# An antibody Fv against an antitoxin's helices and loops

A surface that mixes greasy side chains with exposed backbone poses a double problem: a binder must shield the former from water while replacing the hydrogen bonds that water made to the latter. The surface here belonged to an Xre/MbcA/ParS-like toxin-binding domain-containing antitoxin from Pseudomonadota.

Target sequence: MTSNEDITSLTALVQRMVDESGNPQGFDARAWLDHWLVSAVPALGGRRPLDVLKEPAGLDLLRGVLLNAQSGTFS

The binder was an antibody Fv, with its heavy chain (HC) and light chain (LC) each numbered sequentially.

Starting design: VH: EVQLAESGGGLVQPGGSLRLSCAASGFTLSKFGMHWVRQVTGNGLEWVSTILGDGTTHYSDSVKGRFTVSRENAKNALFLQINGLRAGDTAVYYCARTSLFLGFGFDLWGRGTLVTVSS VL: DIQMTQSPSSLSASLGDRVTITCRASQTIRDDLNWYQQKPGKAPKLLIYGASNPEIGVPSRFSGSGSGTDFTLTISSLQPEDFATYYCQQAYDLTGFTFGQGTRLEIK

Computed backbone of the complex, before any changes:
């Protein structure tokens, strides 16, 4: 089961990335994250981030995926 | 305030070269995918090239081998070296930024810089 | 490359009209479709992302729908500031973005 701390940490990351874009007004980082967590993500082999979060080091992997996706970097 | 500003356009003869610049302010350019998009007067938008955060580049077939996109992180600036120019390269050139959170849409554009290739 | 075909190429309409512009992809792009508005002499502006999500500040009369290969942009009641050219863009293949050829919306 995903801990509330992990969700809070990922929400904060999304919010920081939006703040760094300079256009944070009106963006709901938690709502965006909730949708992303249940989406099939190509960088995860089509897995849902929510399932990856259950794995050891899953939080760190998801943080990396979000940061790389913003810059457009793919493995 | 978040902005992109292109410069370096001008009049050039066929076979000539120009170096286009795009200055970014209010955000760190290397944290985003950055793009060049051009538009011939009265015509549609054409994606030209992309540079990613890790320095990986992509080009449309129409410009491969003639154009080189680059980034200078210390200047927070994007560049496009455009060589071997042809009449078909006459266009307004925009730089643009990708937004992950907006469907990988280009959420920020410069005003564009005009490149005219005389024939 | 994934080709994007817009229809119609141009459209004349009156204030208050309901306007529909379509975009077709040459292969499925799921819902990875964005719409842009461009006024003369200006850069394009992101309007709708992910097929149906309006950008912040976009009037509620703008809506997008569709998935797979067929997409629609709708303006429910046309206003003077909506006369512009509209472009769709696939964001499914992030190594080779492709725009539709555009739809010019003109006053009747």
């Amino acid at each position: 089961m995903t801990s509330n701390e992990d969700i809070t940490s990922l929400t904060a990351l999304v919010q920081r990335m939006v703040d760094e874009s300079g256009n944070p007004q009106g963006f709901d980082a938690r709502a965006w994250l909730d949708h992303w967590l249940v989406s099939a993500v190509p960088a995860l082999g089509g897995r849902r981030p929510l399932d990856v979060l259950k794995e050891p080091a899953g939080l760190d992997l998801l943080r990396g995926v979000l940061l790389n996706a913003q810059s457009g970097t793919f493995s | 305030e978040v902005q992109l500003a292109e410069s370096g356009g001008g009049l050039v003869q066929p076979g000539g070269s120009l170096r286009l610049s795009c200055a970014a302010s209010g955000f760190t350019l290397s944290k985003f995918g950055m793009h060049w998009v051009r538009q011939v007067t009265g015509n549609g938008l054409e994606w030209v090239s992309t540079i990613l955060g890790d320095g990986t580049t992509h080009y449309s077939d129409s410009v491969k081998g003639r154009f080189t996109v680059s980034r200078e992180n210390a200047k927070n600036a994007l560049f496009l070296q455009i060589n071997g120019l042809r009449a078909g390269d006459t266009a307004v050139y925009y730089c643009a930024r990708t937004s992950l959170f907006l469907g990988f849409g280009f959420d920020l554009w410069g005003r564009g810089t005009l490149v005219t290739v005389s024939s | 490359d994934i080709q994007m075909t817009q229809s119609p190429s141009s459209l004349s309409a009156s204030l208050g009209d309901r306007v529909t512009i379509t975009c077709r992809a040459s292969q499925t792009i799921r819902d990875d479709l964005n719409w842009y508005q461009q006024k003369p002499g200006k850069a394009p502006k992101l309007l709708i992302y992910g097929a149906s999500n309006p950008e912040i500040g976009v009037p509620s009369r703008f809506s997008g729908s569709g998935s797979g290969t067929d997409f629609t942009l709708t303006i429910s009641s046309l206003q003077p500031e909506d006369f512009a050219t509209y472009y769709c863009q696939q964001a499914y293949d992030l190594t080779g973005f492709t725009f539709g050829q555009g739809t010019r919306l003109e006053i009747k």

All structures and binding outcomes described here were computed, not measured. Each step changed the best design so far, called the parent sequence, and was judged against it.

## The hydrophobic patch and the LC contact

The first step was HC F101V, in CDR-H3, where the phenylalanine had rested against target V14, M17, V18, F27 and W32. When assessed, the variant was predicted to underperform the parent sequence. It yielded no reliable binding mode, and valine was probably too short to cover this patch.

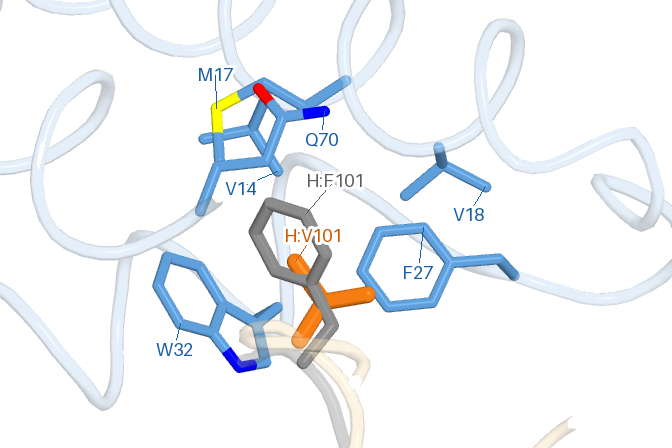
HC F101V by target V14, M17, V18, F27 and W32, with the old side chain gray, the new one orange and target residues blue. In every panel, a dashed line is a polar contact in that particular model; the text follows the consensus of the predictions, so the two can differ.

LC L94S replaced a CDR-L3 leucine that had no persistent contact with the target. Predicted binding was on a par with the parent sequence. The serine touched target F74 without evident benefit, and leucine was retained.

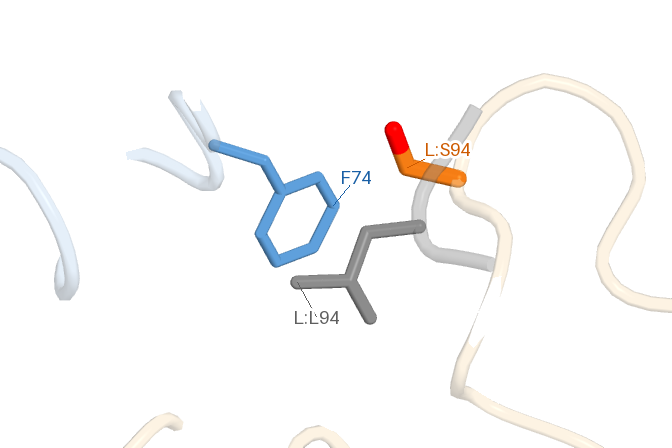
LC L94S beside target F74.

## Around the target's Q70–T73 backbone

HC G33T added a side chain to a CDR-H1 glycine that made a backbone-to-backbone hydrogen bond with target Q70. The change was expected to leave the binder less able to bind. No dependable complex emerged, perhaps because the branched threonine kept the backbones apart.

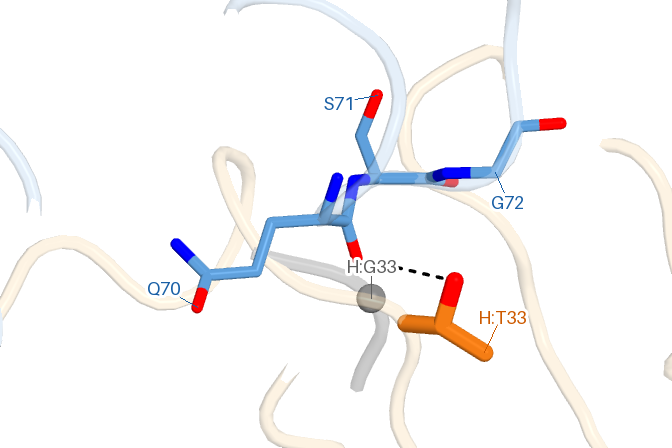
HC G33T near target Q70, S71 and G72.

HC L52S altered a CDR-H2 leucine that lay against target G72. This variant was predicted to bind far more tightly and became the parent sequence. Serine kept the G72 contact, so the contacts alone did not explain the gain. A smaller, polar residue may have fitted more comfortably against the exposed backbone of the target loop.

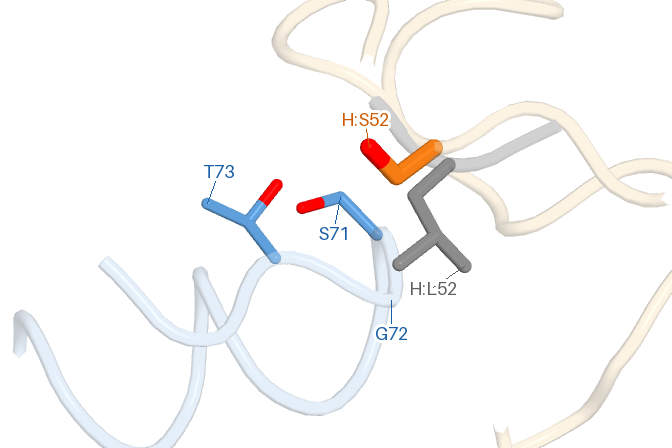
HC L52S near target S71, G72 and T73.

The next step combined HC S99G with LC L94N. The CDR-H3 serine had grazed target Q70, and in the new parent the leucine touched target F74. The predicted effect was strongly unfavorable, and the variant had no well-defined placement. Glycine may have loosened CDR-H3, or asparagine may have suited the aromatic contact poorly; the two effects could not be separated.

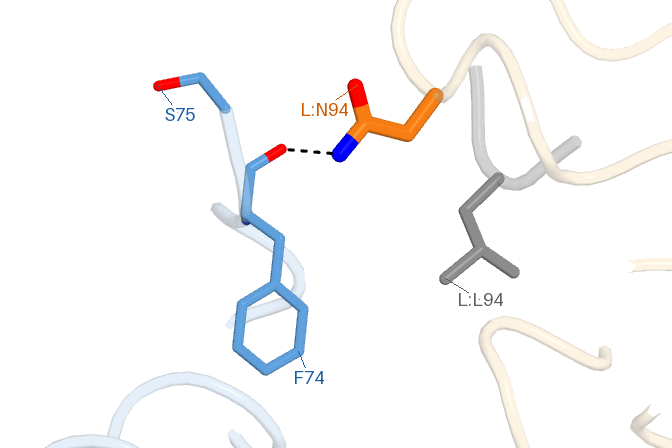
LC L94N beside target F74 and S75.

HC G33D returned to the glycine bonded to the backbone of target Q70. Relative to the parent sequence, it was predicted to bind far worse. The complex could not be modelled with confidence. As with threonine, crowding was a plausible cause, here compounded by the cost of burying a charge.

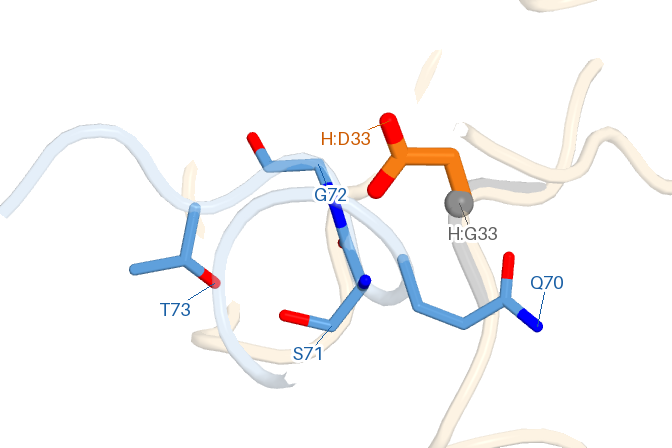
HC G33D, overlaid on the parent's pose, near target Q70 through T73.

HC S52Y and HC L100F introduced aromatic rings. The serine had touched target G72, while the CDR-H3 leucine had packed against target W32, A69 and Q70 and made a backbone hydrogen bond to Q70. On assessment, the pair fell far short of the parent sequence in predicted binding.

Both rings kept the old contacts, with tyrosine also reaching target S71 and phenylalanine target L66. HC F101 gained contacts with target W32 and Q70, and LC I56 with target F27. However, HC D54 lost a backbone hydrogen bond to target T73, and HC F104 left target A69. The added bulk seemed to have shifted the fit, though neither ring could be blamed individually.

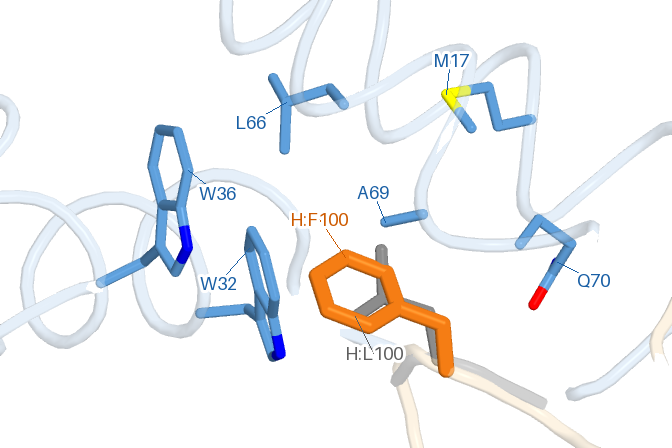
HC L100F among target M17, W32, W36, L66, A69 and Q70.

HC F32L and HC G33A changed adjacent CDR-H1 residues: the phenylalanine lying against target S21 and Q70, and the glycine bonded to Q70. The computed result was a large loss of binding, with no credible docking arrangement. Even a methyl group may have crowded position 33, although removing the neighboring ring could also have been responsible.

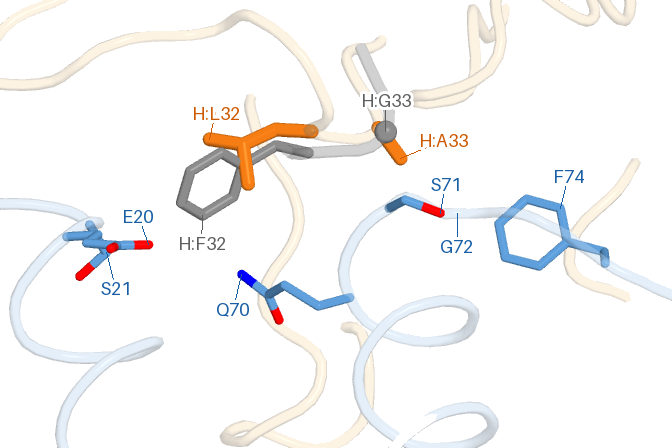
HC F32L and G33A near target E20, S21, Q70, S71 and G72.

## CDR-H1, CDR-H3 and their neighbors

HC F27L replaced a CDR-H1 residue that only brushed target E20 and S21. The variant was expected to be less able to bind. Leucine made no lasting target contact, and the hydrogen bond from HC D54 to target T73 disappeared. The phenylalanine may have mattered chiefly by supporting its own loop.

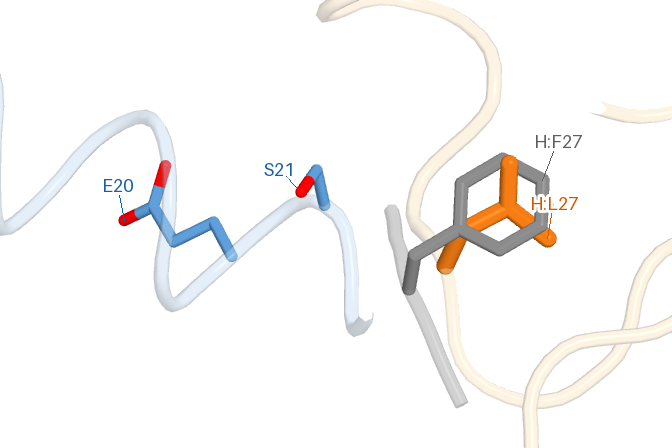
HC F27L near target E20 and S21.

HC R97Y was paired with HC F101L. The arginine, at the base of CDR-H3, had packed against target S21 and hydrogen-bonded to its backbone, while the phenylalanine covered the hydrophobic patch. Binding was predicted to be far looser, and no trustworthy pose was found. Tyrosine probably could not reproduce arginine's bond, and leucine offered less surface than the ring; either could have contributed.

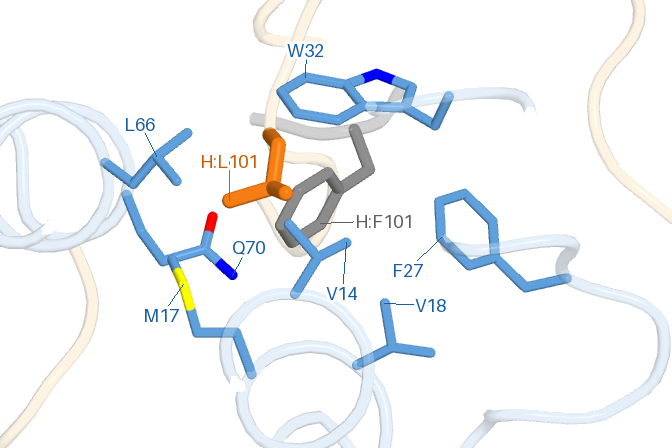
HC F101L, overlaid on the parent's pose, among target V14, M17, V18, F27, W32, L66 and Q70.

HC G33N and HC F104V changed the glycine bonded to target Q70 and a CDR-H3 ring resting on target A69. The prediction was strongly unfavorable, leaving the binder's position unresolved. This agreed with a lack of room at position 33, but the shorter valine might also have weakened the packing.

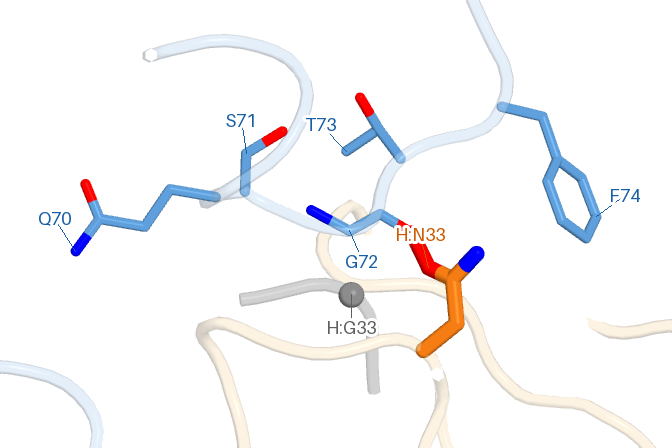
HC G33N near target Q70 through F74.

HC S99T added a methyl group to the serine that skimmed target Q70. Compared with the parent sequence, it was predicted to bind worse. Threonine kept the faint contact, yet HC D54 again lost its bond to target T73. Branching close to the backbone may have nudged the loops out of alignment.

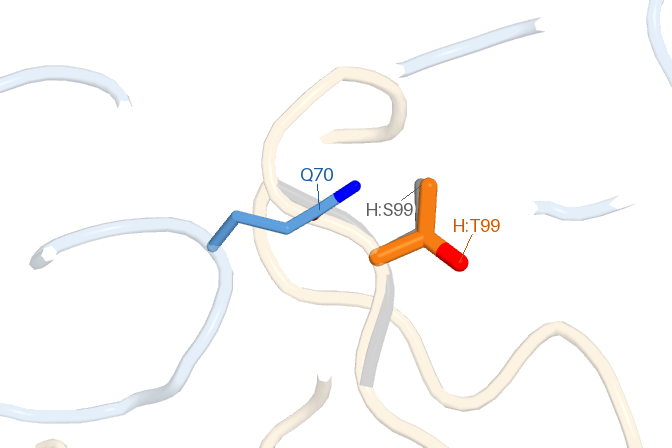
HC S99T beside target Q70.

## CDR-H2 and the CDR-H3 tip

HC S52T and HC G53D enlarged the serine against target G72 and the glycine whose backbone bonded to that of target S71. Once assessed, this binder was predicted to underperform the parent sequence by a wide margin. It gave no convincing complex, suggesting that the turn lacked room for the extra bulk or charge of at least one change.

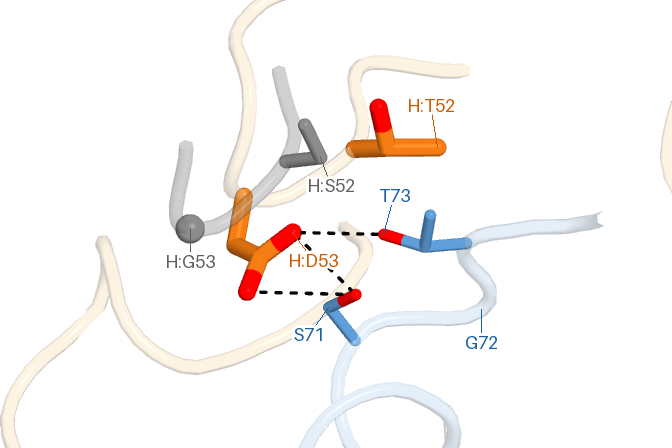
HC S52T and G53D near target S71, G72 and T73.

HC S99N was combined with HC L102R in CDR-H3. The serine had lightly touched target Q70, and the leucine had no consistent partner. The computed result was a gain in binding, and both changes entered the parent sequence. Asparagine brushed target S21 and Q70, while arginine brushed target N23 and F27. Polar groups may have suited this partly exposed rim, but such faint contacts explained little, and neither change was tested alone.

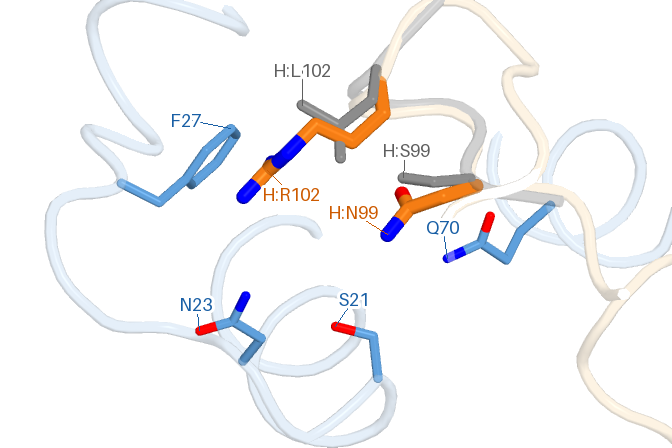
HC S99N and L102R near target S21, N23, F27 and Q70.

HC D54N and HC F101Y altered the CDR-H2 aspartate against target T73 and the ring in the hydrophobic patch. The variant was expected to be far less able to bind. Asparagine still touched T73, but tyrosine lost target V14 while keeping the rest of the patch. Backbone hydrogen bonds from HC K31 to target S71 and from HC G33 to target Q70 also vanished. A hydroxyl in a nonpolar site could have displaced the binder, although the lost charge at position 54 remained another explanation.

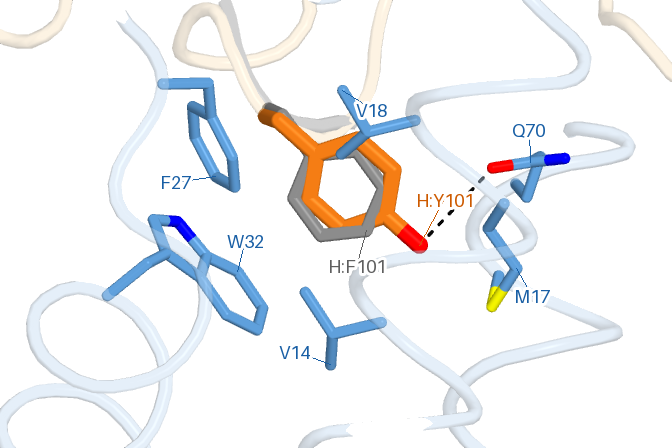
HC F101Y among target V14, M17, V18, F27, W32 and Q70.

HC F27M and HC N99D replaced a ring that grazed target E20 and the asparagine that grazed target S21 and Q70. Binding was predicted to be looser than for the parent sequence. Methionine kept the faint E20 contact, and aspartate formed a hydrogen bond to Q70. That bond may not have repaid the cost of desolvating a charge, or CDR-H1 may again have missed its aromatic support.

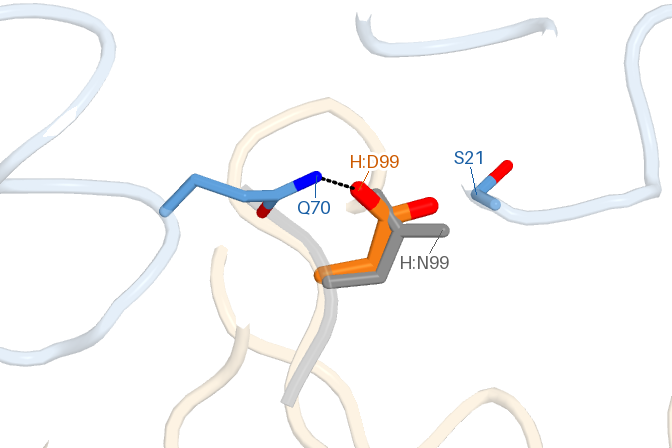
HC N99D near target S21 and Q70.

## The assembled interface

The best design carried HC L52S, S99N and L102R. It was predicted to bind far better than the starting design, and its interface was modelled with confidence.

Final design: VH: EVQLAESGGGLVQPGGSLRLSCAASGFTLSKFGMHWVRQVTGNGLEWVSTISGDGTTHYSDSVKGRFTVSRENAKNALFLQINGLRAGDTAVYYCARTNLFRGFGFDLWGRGTLVTVSS VL: DIQMTQSPSSLSASLGDRVTITCRASQTIRDDLNWYQQKPGKAPKLLIYGASNPEIGVPSRFSGSGSGTDFTLTISSLQPEDFATYYCQQAYDLTGFTFGQGTRLEIK

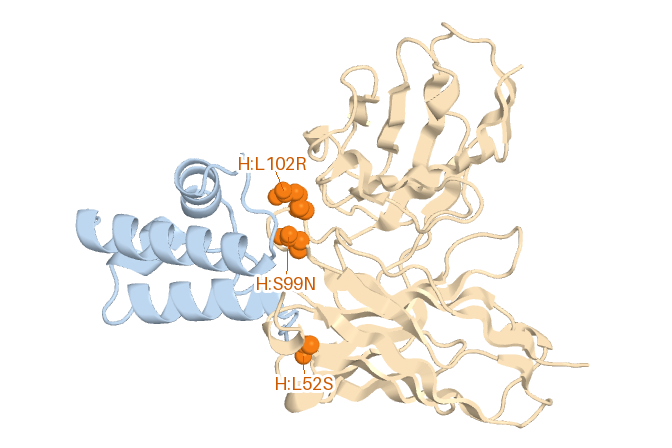
The whole final complex, with the target pale blue, the binder pale orange and the side chains that differ from the start as orange spheres.

The predictions favored a nonpolar aromatic ring, HC F101, in the target patch formed by V14, M17, V18, F27 and W32. Beside it, HC L100 packed against target W32, A69 and Q70, and HC F104 covered target A69 and F74.

Along target Q70 to T73, they favored small residues that allowed close backbone contact: glycine at HC 33 and 53, and serine at HC 52, which gave the largest gain. HC K31 supplied a salt bridge to target E20, HC R97 bonded to the backbone of target S21, and HC F32 packed between target S21 and Q70. At the rim, HC N99 and R102 were favored as a pair, as was keeping the ring of HC F27.

The predictions argued against any of the side chains tried at HC 33, added bulk at HC 52, threonine at HC 99 and shrinking HC F101. Extra contacts brought no predicted benefit when backbone hydrogen bonds to the target's Q70–T73 stretch were lost alongside them.